The target was a bacterial oxidoreductase, or possibly one domain of it. The site combined a glutamate-rich helical face with neighbouring strands and loops that carried basic and aromatic side chains. The binder was an antibody Fv.

Target sequence: MDLPDIYEFHGDWTTYVEELYEIYLETIVNDKTLKFENLPIRTRFKPMTDGKGYGFWHIISDGEEEDERDIDFRRCERLPWVHYCIKNAKQPPAPISWWKNKRGSKTHIVILNEDNGFVIILEERKDYYLLKTAYVARSRRLKDLKKERDKYWGL

Starting design: VH: QVQLPESGPRLVKPSETLSLTCSVSGESRSITGSRLTWIRQHPGKGLEWIGNIYSVGLTKYSPSLKTRLTISIDTSKNQFYLRLNSATAADTAVYYCARSLYVLDSDGFLIAIIAVWGQGTTVTVSS VL: DIVMTQSPLSLPVTPGEPASISCRSSQSLLYFNDISFLDWYLQKPGQSPQLLIYLVSNRFSGVPDRFSGSGSGTYFTLKISRVEAEDVGVYYCMQDLVYPYTFGQGTKVEIK

The two are predicted to dock like this:
Amino acid sequence: MDLPDIYEFHGDWTTYVEELYEIYLETIVNDKTLKFENLPIRTRFKPMTDGKGYGFWHIISDGEEEDERDIDFRRCERLPWVHYCIKNAKQPPAPISWWKNKRGSKTHIVILNEDNGFVIILEERKDYYLLKTAYVARSRRLKDLKKERDKYWGL
Amino acid sequence: QVQLPESGPRLVKPSETLSLTCSVSGESRSITGSRLTWIRQHPGKGLEWIGNIYSVGLTKYSPSLKTRLTISIDTSKNQFYLRLNSATAADTAVYYCARSLYVLDSDGFLIAIIAVWGQGTTVTVSS
Amino acid sequence: DIVMTQSPLSLPVTPGEPASISCRSSQSLLYFNDISFLDWYLQKPGQSPQLLIYLVSNRFSGVPDRFSGSGSGTYFTLKISRVEAEDVGVYYCMQDLVYPYTFGQGTKVEIK
């Protein structure tokens, strides 16, 4: 399977956000075969906003505060990439690779498609991975991420 | 209340295409945001899942039918459709459409379950 | 494909008595720890299937409390504490963990 096309914004936000939520539900929430390292992927449902789960809004928006989040259309359009990148993440060398990063008491999995800079962050839990966010890394951040990956794997 | 009547020809000749329509009606008839399903029941036998569709057109098909099967949707009509090409006698069955509901599991994660079924329509494949 | 095997296939009952139906899957239905993706349906005579129990033990809206489900992994049980005449029909278990979703062959419950 190839990287799916982006799901382009067509100018009507109300319809588009419902379509994005269907993609999210089908490809991430309801696909029980979606796994990383033999454990399922889960997303947070509560708190809900506008009938949609917390994990959804975090994937398509930017910002550190819940009441100050801005929709990021670049993330919206690349929502179909999340499933593909998780499913195809491998130890480097690979077009899509992963590594671990400790953040305080928590361990994160970073997944990078180095061809386009798409990044997925998972949080490691006892019996699943929690999908935290996804974004596009450019220039300097992409270089830093590649260095972090190479250090983790001893490359 | 939501109803899901199935409709289409009751008799299909071998090698022809079996085509069915599921019309969603009632108070919550909009199929936007819904996971929709086709299921069939062979004479004197149990149930067989055929496939799912979401309103954006994302589909999942039974592997045994995938090469002959198309499920499609028209949200403006609140309808979704089944086409099964190259019909054989083995495709004779009662065909059901169904709609999923979303529930929370014990950990608060959202799960889709097949909950609301149509009344069924019998399709016979015979010369 | 996950094969779902029900027992018994035919279950004659007397109203007021308990009934029990088992369902076994050829692979574990655990998604993680305690969550198994196993549902129960009833098809009454002349009707389409209706959902009774989802995720092993959760009664669907409007289902009487005489119906209960239990089990985990590969072995599951549906119990009717006191059978009523309206409970006749064919009971199916179904797994919706792995595509294709698959049903048991059915258990026909009928009044003797």

All structures and outcomes here were computed by structure prediction, and none was measured. Numbering runs sequentially along each chain, without an antibody numbering scheme. H: and L: mark the binder's heavy and light chains, and residues without a prefix belong to the target. Each variant was compared with the baseline, the best design up to that point.

The first mutation, H:p.Ser34Gln, lengthened a CDR-H1 serine that had no stable contact with the target. It was predicted to weaken binding. The model could not place the variant with confidence, and the serine's contacts offered no explanation.

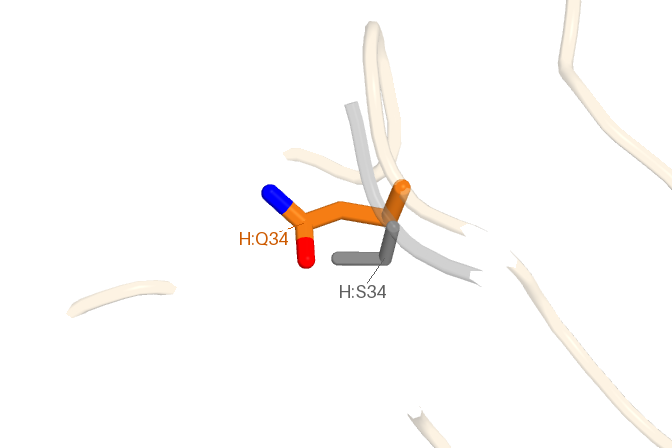
H:p.Ser34Gln is shown with the old side chain gray and the new one orange; target residues, blue in these close-ups, are too distant to appear here. In every panel, a dashed line is a polar contact in that particular model; the text follows the consensus of the predictions, so the two can differ.

In CDR-L1, L:p.Asn33Gly removed a side chain that grazed Asp127. This variant was expected to be a weaker binder, and it had no reliable bound structure. Glycine allows more backbone freedom and may have loosened the loop.

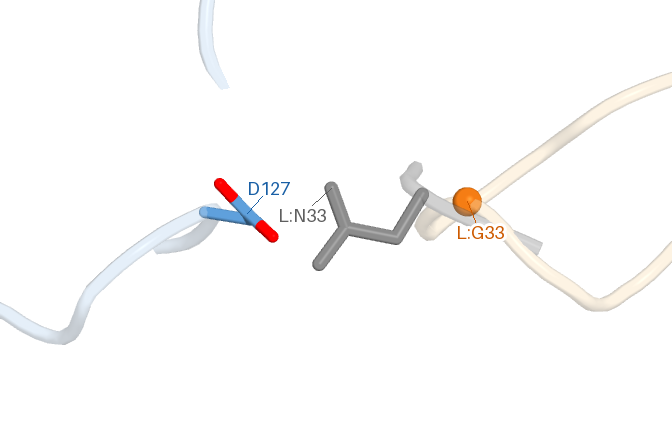
L:p.Asn33Gly is shown with target Asp127.

H:p.Asp105Tyr replaced a CDR-H3 aspartate that formed a salt bridge with Arg42. Predicted binding weakened, and the binding geometry became uncertain. A neutral ring cannot balance arginine's charge, so loss of the ion pair was the likely cause.

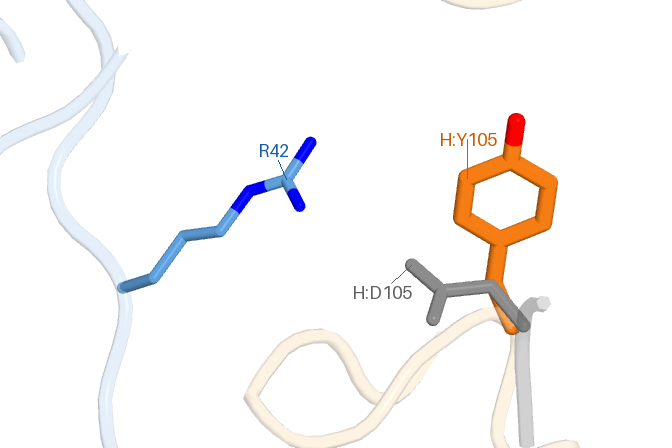
H:p.Asp105Tyr is shown with target Arg42.

Next door, H:p.Leu104Met changed a leucine that lay against Phe45. The result was expected to be a weaker binder. No dependable complex emerged. Both side chains are hydrophobic, but branched leucine may have fitted the ring better than the more flexible methionine.

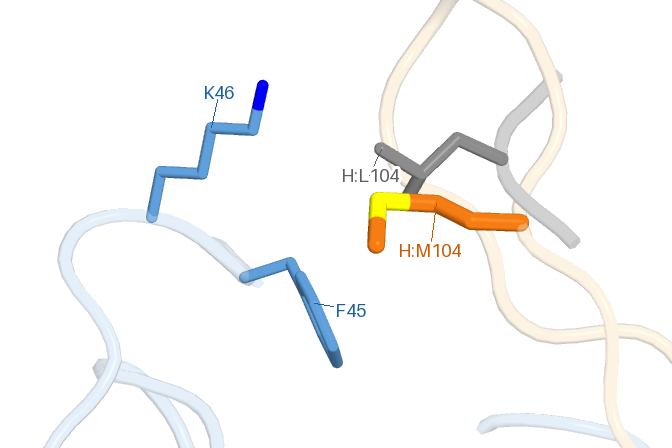
H:p.Leu104Met is shown with target Phe45 and Lys46.

L:p.Phe32Ile exchanged a CDR-L1 ring, which rested on Pro40 and Arg42, for a branched aliphatic group. This was predicted to weaken binding, and the antibody's placement was unresolved. Isoleucine's shape may have suited the space poorly.

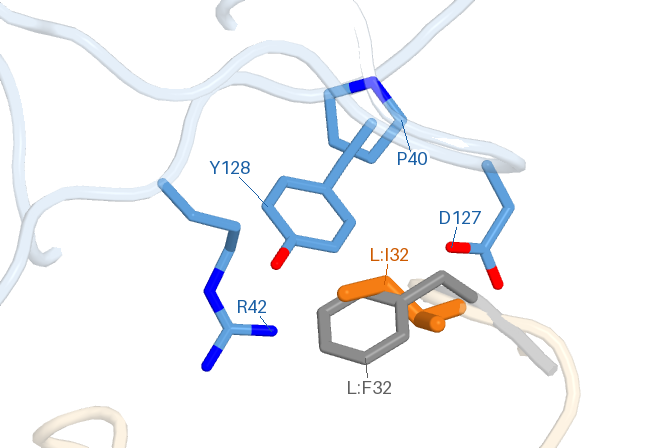
L:p.Phe32Ile is shown with target Pro40, Arg42, Asp127 and Tyr128.

L:p.Phe32Tyr added a hydroxyl to that same ring beside Pro40 and Arg42. The variant was expected to bind more weakly. It too lacked a trustworthy structure, and the extra length or polarity may have been hard to accommodate.

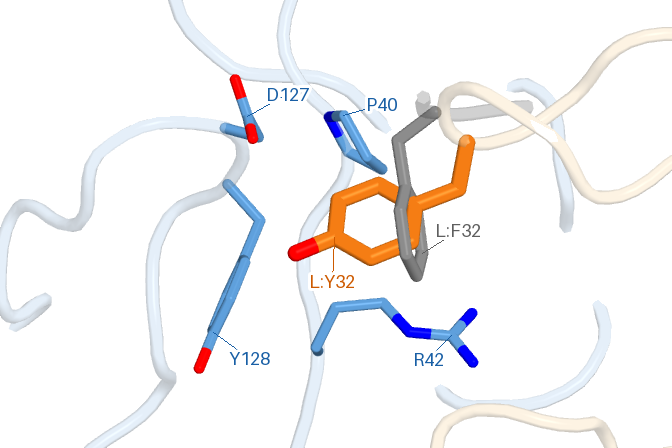
L:p.Phe32Tyr is shown with target Pro40, Arg42, Asp127 and Tyr128.

In CDR-H2, H:p.Val56His altered a valine that nestled against Glu19 and Glu22 and hydrogen-bonded to Glu22 through its backbone. The prediction was for weaker binding, with no convincing arrangement of the complex. A larger, polar ring might have crowded the helix and displaced that bond.

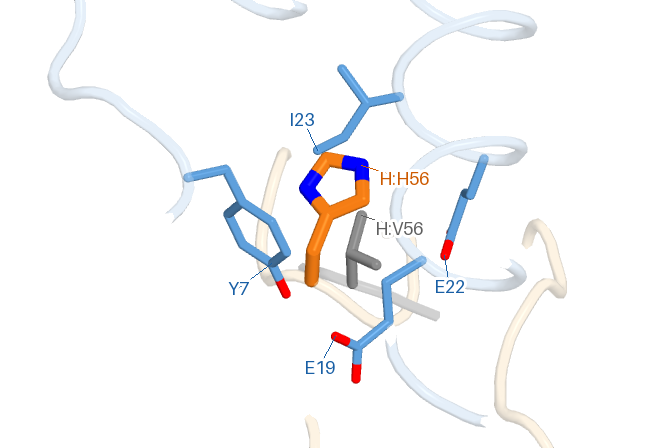
H:p.Val56His is shown with target Tyr7, Glu19, Glu22 and Ile23.

L:p.Phe32Val put a small branched side chain in place of the ring contacting Pro40 and Arg42. It was predicted to strengthen binding and became the baseline. Valine kept the Pro40 contact and gave up the one with Arg42. Since isoleucine and tyrosine had both fared worse than phenylalanine, size alone could not account for the series. Valine may have fitted Pro40 particularly well, though the contacts did not explain why isoleucine behaved so differently.

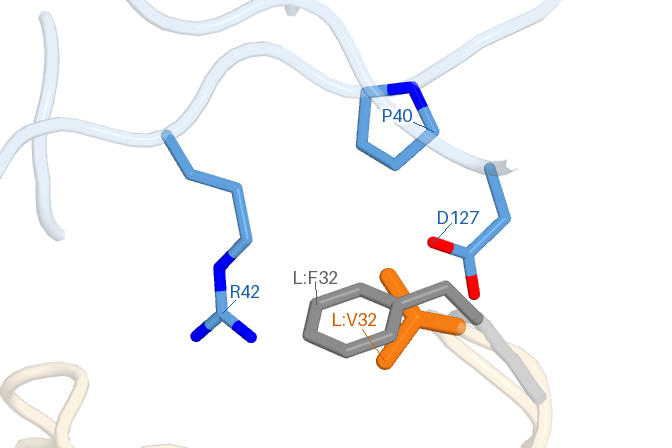
L:p.Phe32Val is shown with target Pro40, Arg42 and Asp127.

H:p.Asp107Glu extended a CDR-H3 aspartate that had no persistent target contact. The variant was expected to be a stronger binder, so the mutation was carried forward. Glutamate just reached Arg42 and Tyr128. Its extra methylene probably brought the negative charge closer to the arginine.

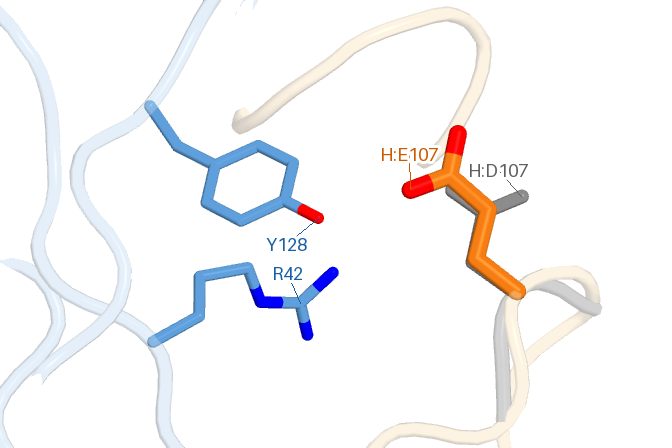
H:p.Asp107Glu is shown with target Arg42 and Tyr128.

H:p.Ser34Gln was then tried on this baseline, where the serine brushed Glu22. This time it was predicted to strengthen binding and was retained. Glutamine touched Glu22 just as lightly, while H:Val56 gained contact with Tyr7 and H:Tyr54 lost its hydrogen bond to Glu26. The benefit may have come from a shift in the neighbouring loop. The same mutation had thus given opposite predictions before and after the changes at L:32 and H:107, a reminder that an outcome can depend on the rest of the design.

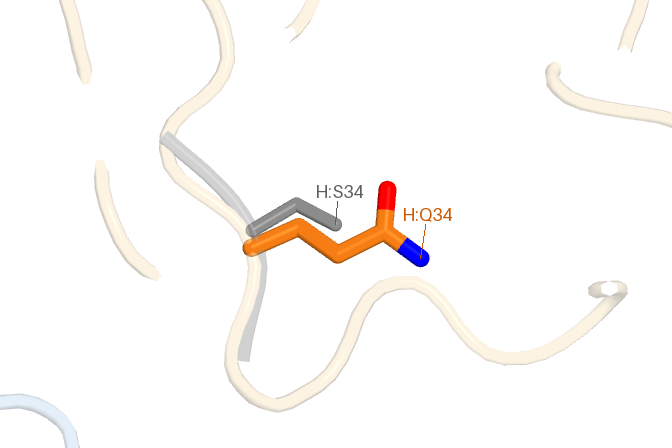
H:p.Ser34Gln is shown with no target residue near enough to draw.

In CDR-L3, L:p.Asp96Asn neutralized an aspartate whose backbone hydrogen-bonded to Lys32. Predicted binding was essentially unchanged, and the baseline stood. Asparagine made only a glancing contact with Lys32. H:Tyr54 recovered its bond to Glu26, but L:Tyr31 lost one to the backbone of Ile41, so the gains and losses may have cancelled.

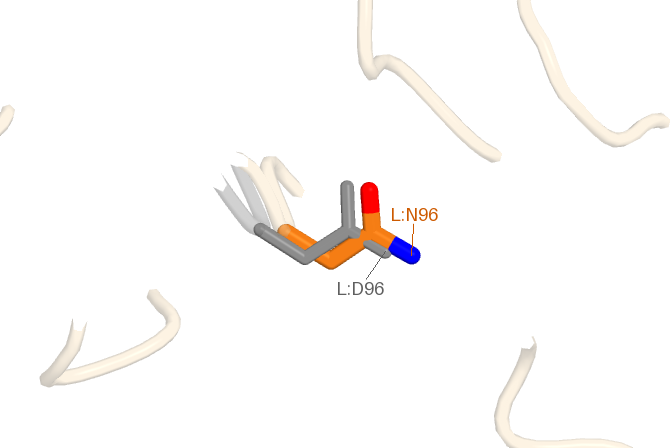
L:p.Asp96Asn is shown with no target residue in drawing range.

H:p.Leu58Thr shortened a CDR-H2 leucine that covered Ile23 and Glu26. This was predicted to weaken binding. Threonine stayed against Glu26 and hydrogen-bonded to it, but no longer reached Ile23. The contacts of H:Thr32 with Glu18 and H:Val56 with Tyr7 also disappeared, as did the bond from L:Tyr31 to Ile41. The new polar contact apparently could not repay the lost packing.

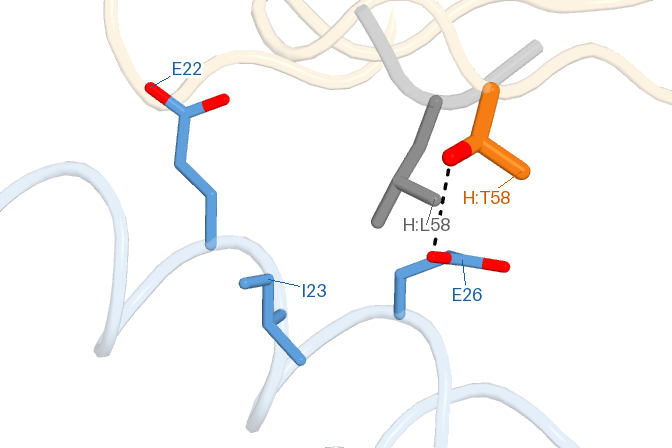
H:p.Leu58Thr is shown with target Glu22, Ile23 and Glu26.

H:p.Ala112Arg introduced a long, charged side chain at a CDR-H3 alanine that skimmed Asn30. The variant was expected to be a much weaker binder. The model found no credible way to dock it, perhaps because arginine needed more room than this position allowed.

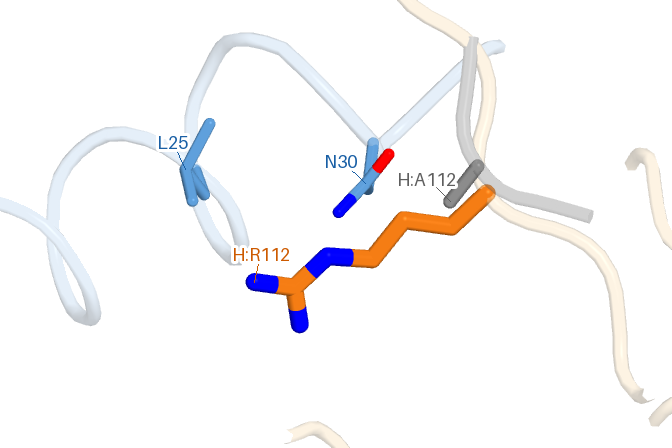
H:p.Ala112Arg is shown with target Leu25 and Asn30.

Also in CDR-H3, H:p.Leu101Asp placed a negative charge at a position with no lasting target contact. Binding was predicted to strengthen, and this variant became the baseline. Aspartate did not engage the target either, but the hydrogen bond from H:Tyr54 to Glu26 returned. The effect was probably indirect, perhaps through loop shape, and the contacts did not reveal the mechanism.

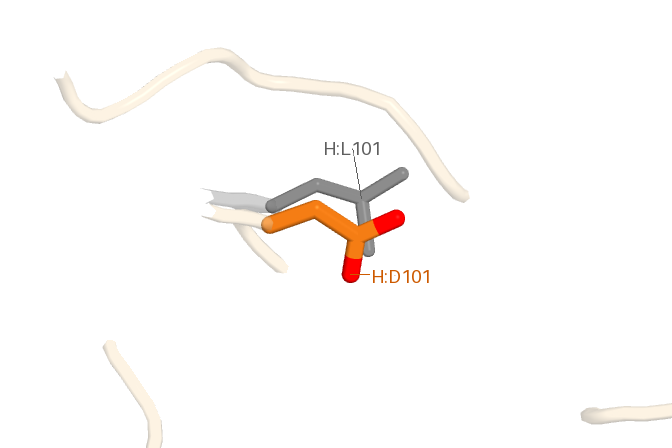
H:p.Leu101Asp is shown with no target residue close enough to include.

L:p.Tyr99Leu replaced a CDR-L3 tyrosine that hydrogen-bonded to Glu26. A weaker binder was expected from this change. Leucine held no consistent target contact, and H:Val56 drew away from Tyr7 and Ile23. The tyrosine hydroxyl had probably helped hold the antibody against the helix.

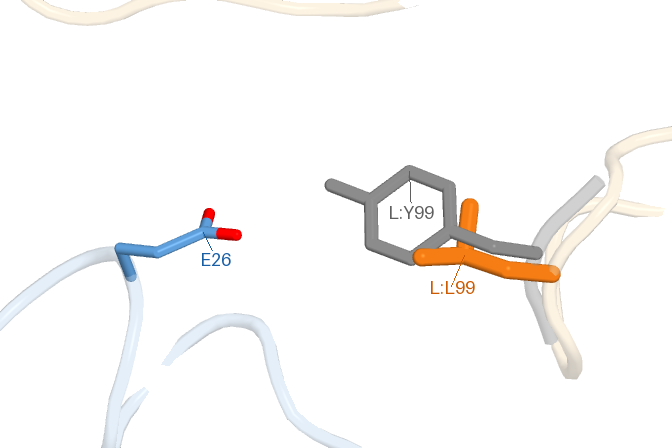
L:p.Tyr99Leu is shown with target Glu26.

L:p.Phe37Tyr added a hydroxyl to a CDR-L1 ring that leaned on Lys32. It was predicted to weaken binding substantially. Tyrosine still lay against Lys32, so the contacts did not explain the size of the drop. One possibility was that the hydroxyl became buried without a hydrogen-bonding partner.

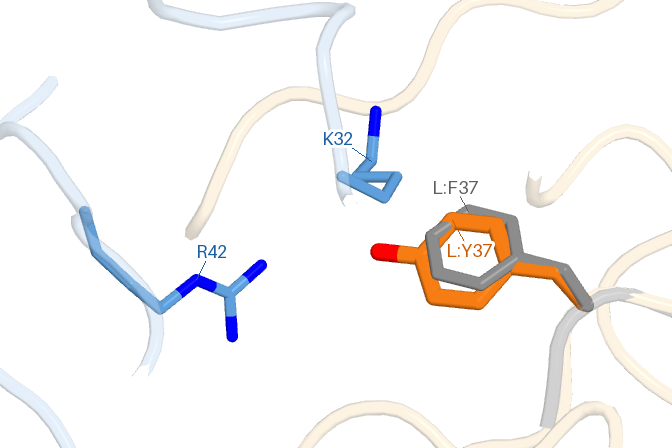
L:p.Phe37Tyr is shown with target Lys32 and Arg42.

The best design overall carried L:p.Phe32Val, H:p.Asp107Glu, H:p.Ser34Gln and H:p.Leu101Asp. It was expected to be a far stronger binder than the starting design, and its interface was modelled with confidence. In that model, H:Glu107 formed a salt bridge with Arg42.

Final design: VH: QVQLPESGPRLVKPSETLSLTCSVSGESRSITGQRLTWIRQHPGKGLEWIGNIYSVGLTKYSPSLKTRLTISIDTSKNQFYLRLNSATAADTAVYYCARSDYVLDSEGFLIAIIAVWGQGTTVTVSS VL: DIVMTQSPLSLPVTPGEPASISCRSSQSLLYVNDISFLDWYLQKPGQSPQLLIYLVSNRFSGVPDRFSGSGSGTYFTLKISRVEAEDVGVYYCMQDLVYPYTFGQGTKVEIK

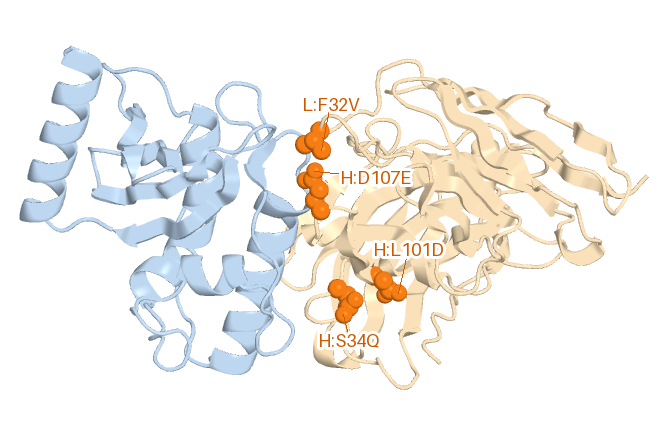
The whole final complex is shown with the target pale blue, the binder pale orange and the side chains that differ from the start as orange spheres.

Along the target's helix, the predictions favored hydrogen-bond donors combined with aliphatic packing. H:Gly33, H:Ser55 and H:Val56 bonded to Glu22 through their backbones, the tyrosines at H:54 and L:99 bonded to Glu26, and those at H:54 and H:102 bonded to Asn30. Compact H:Val56 and the longer H:Leu58 covered Ile23.

Around Arg42, the predictions favored acidic side chains with enough reach, namely H:Asp105 and H:Glu107, with H:Phe109 and L:Tyr31 lying alongside in the model. Hydrophobic groups suited the other patches: leucine at H:104 against Phe45, valine at L:32 against Pro40, and phenylalanine at L:37 against Lys32. Aspartate at H:101 seemed to help indirectly, as did glutamine at H:34, though only in the later background.

The predictions argued against bulky polar replacements at H:56 and H:112, tyrosine at L:32 or L:37, and glycine at L:33. They also disfavored giving up the charge at H:105, the tyrosine at L:99 or the hydrophobic reach at H:58. Even conservative swaps, such as methionine at H:104 or isoleucine for phenylalanine at L:32, were predicted to weaken binding.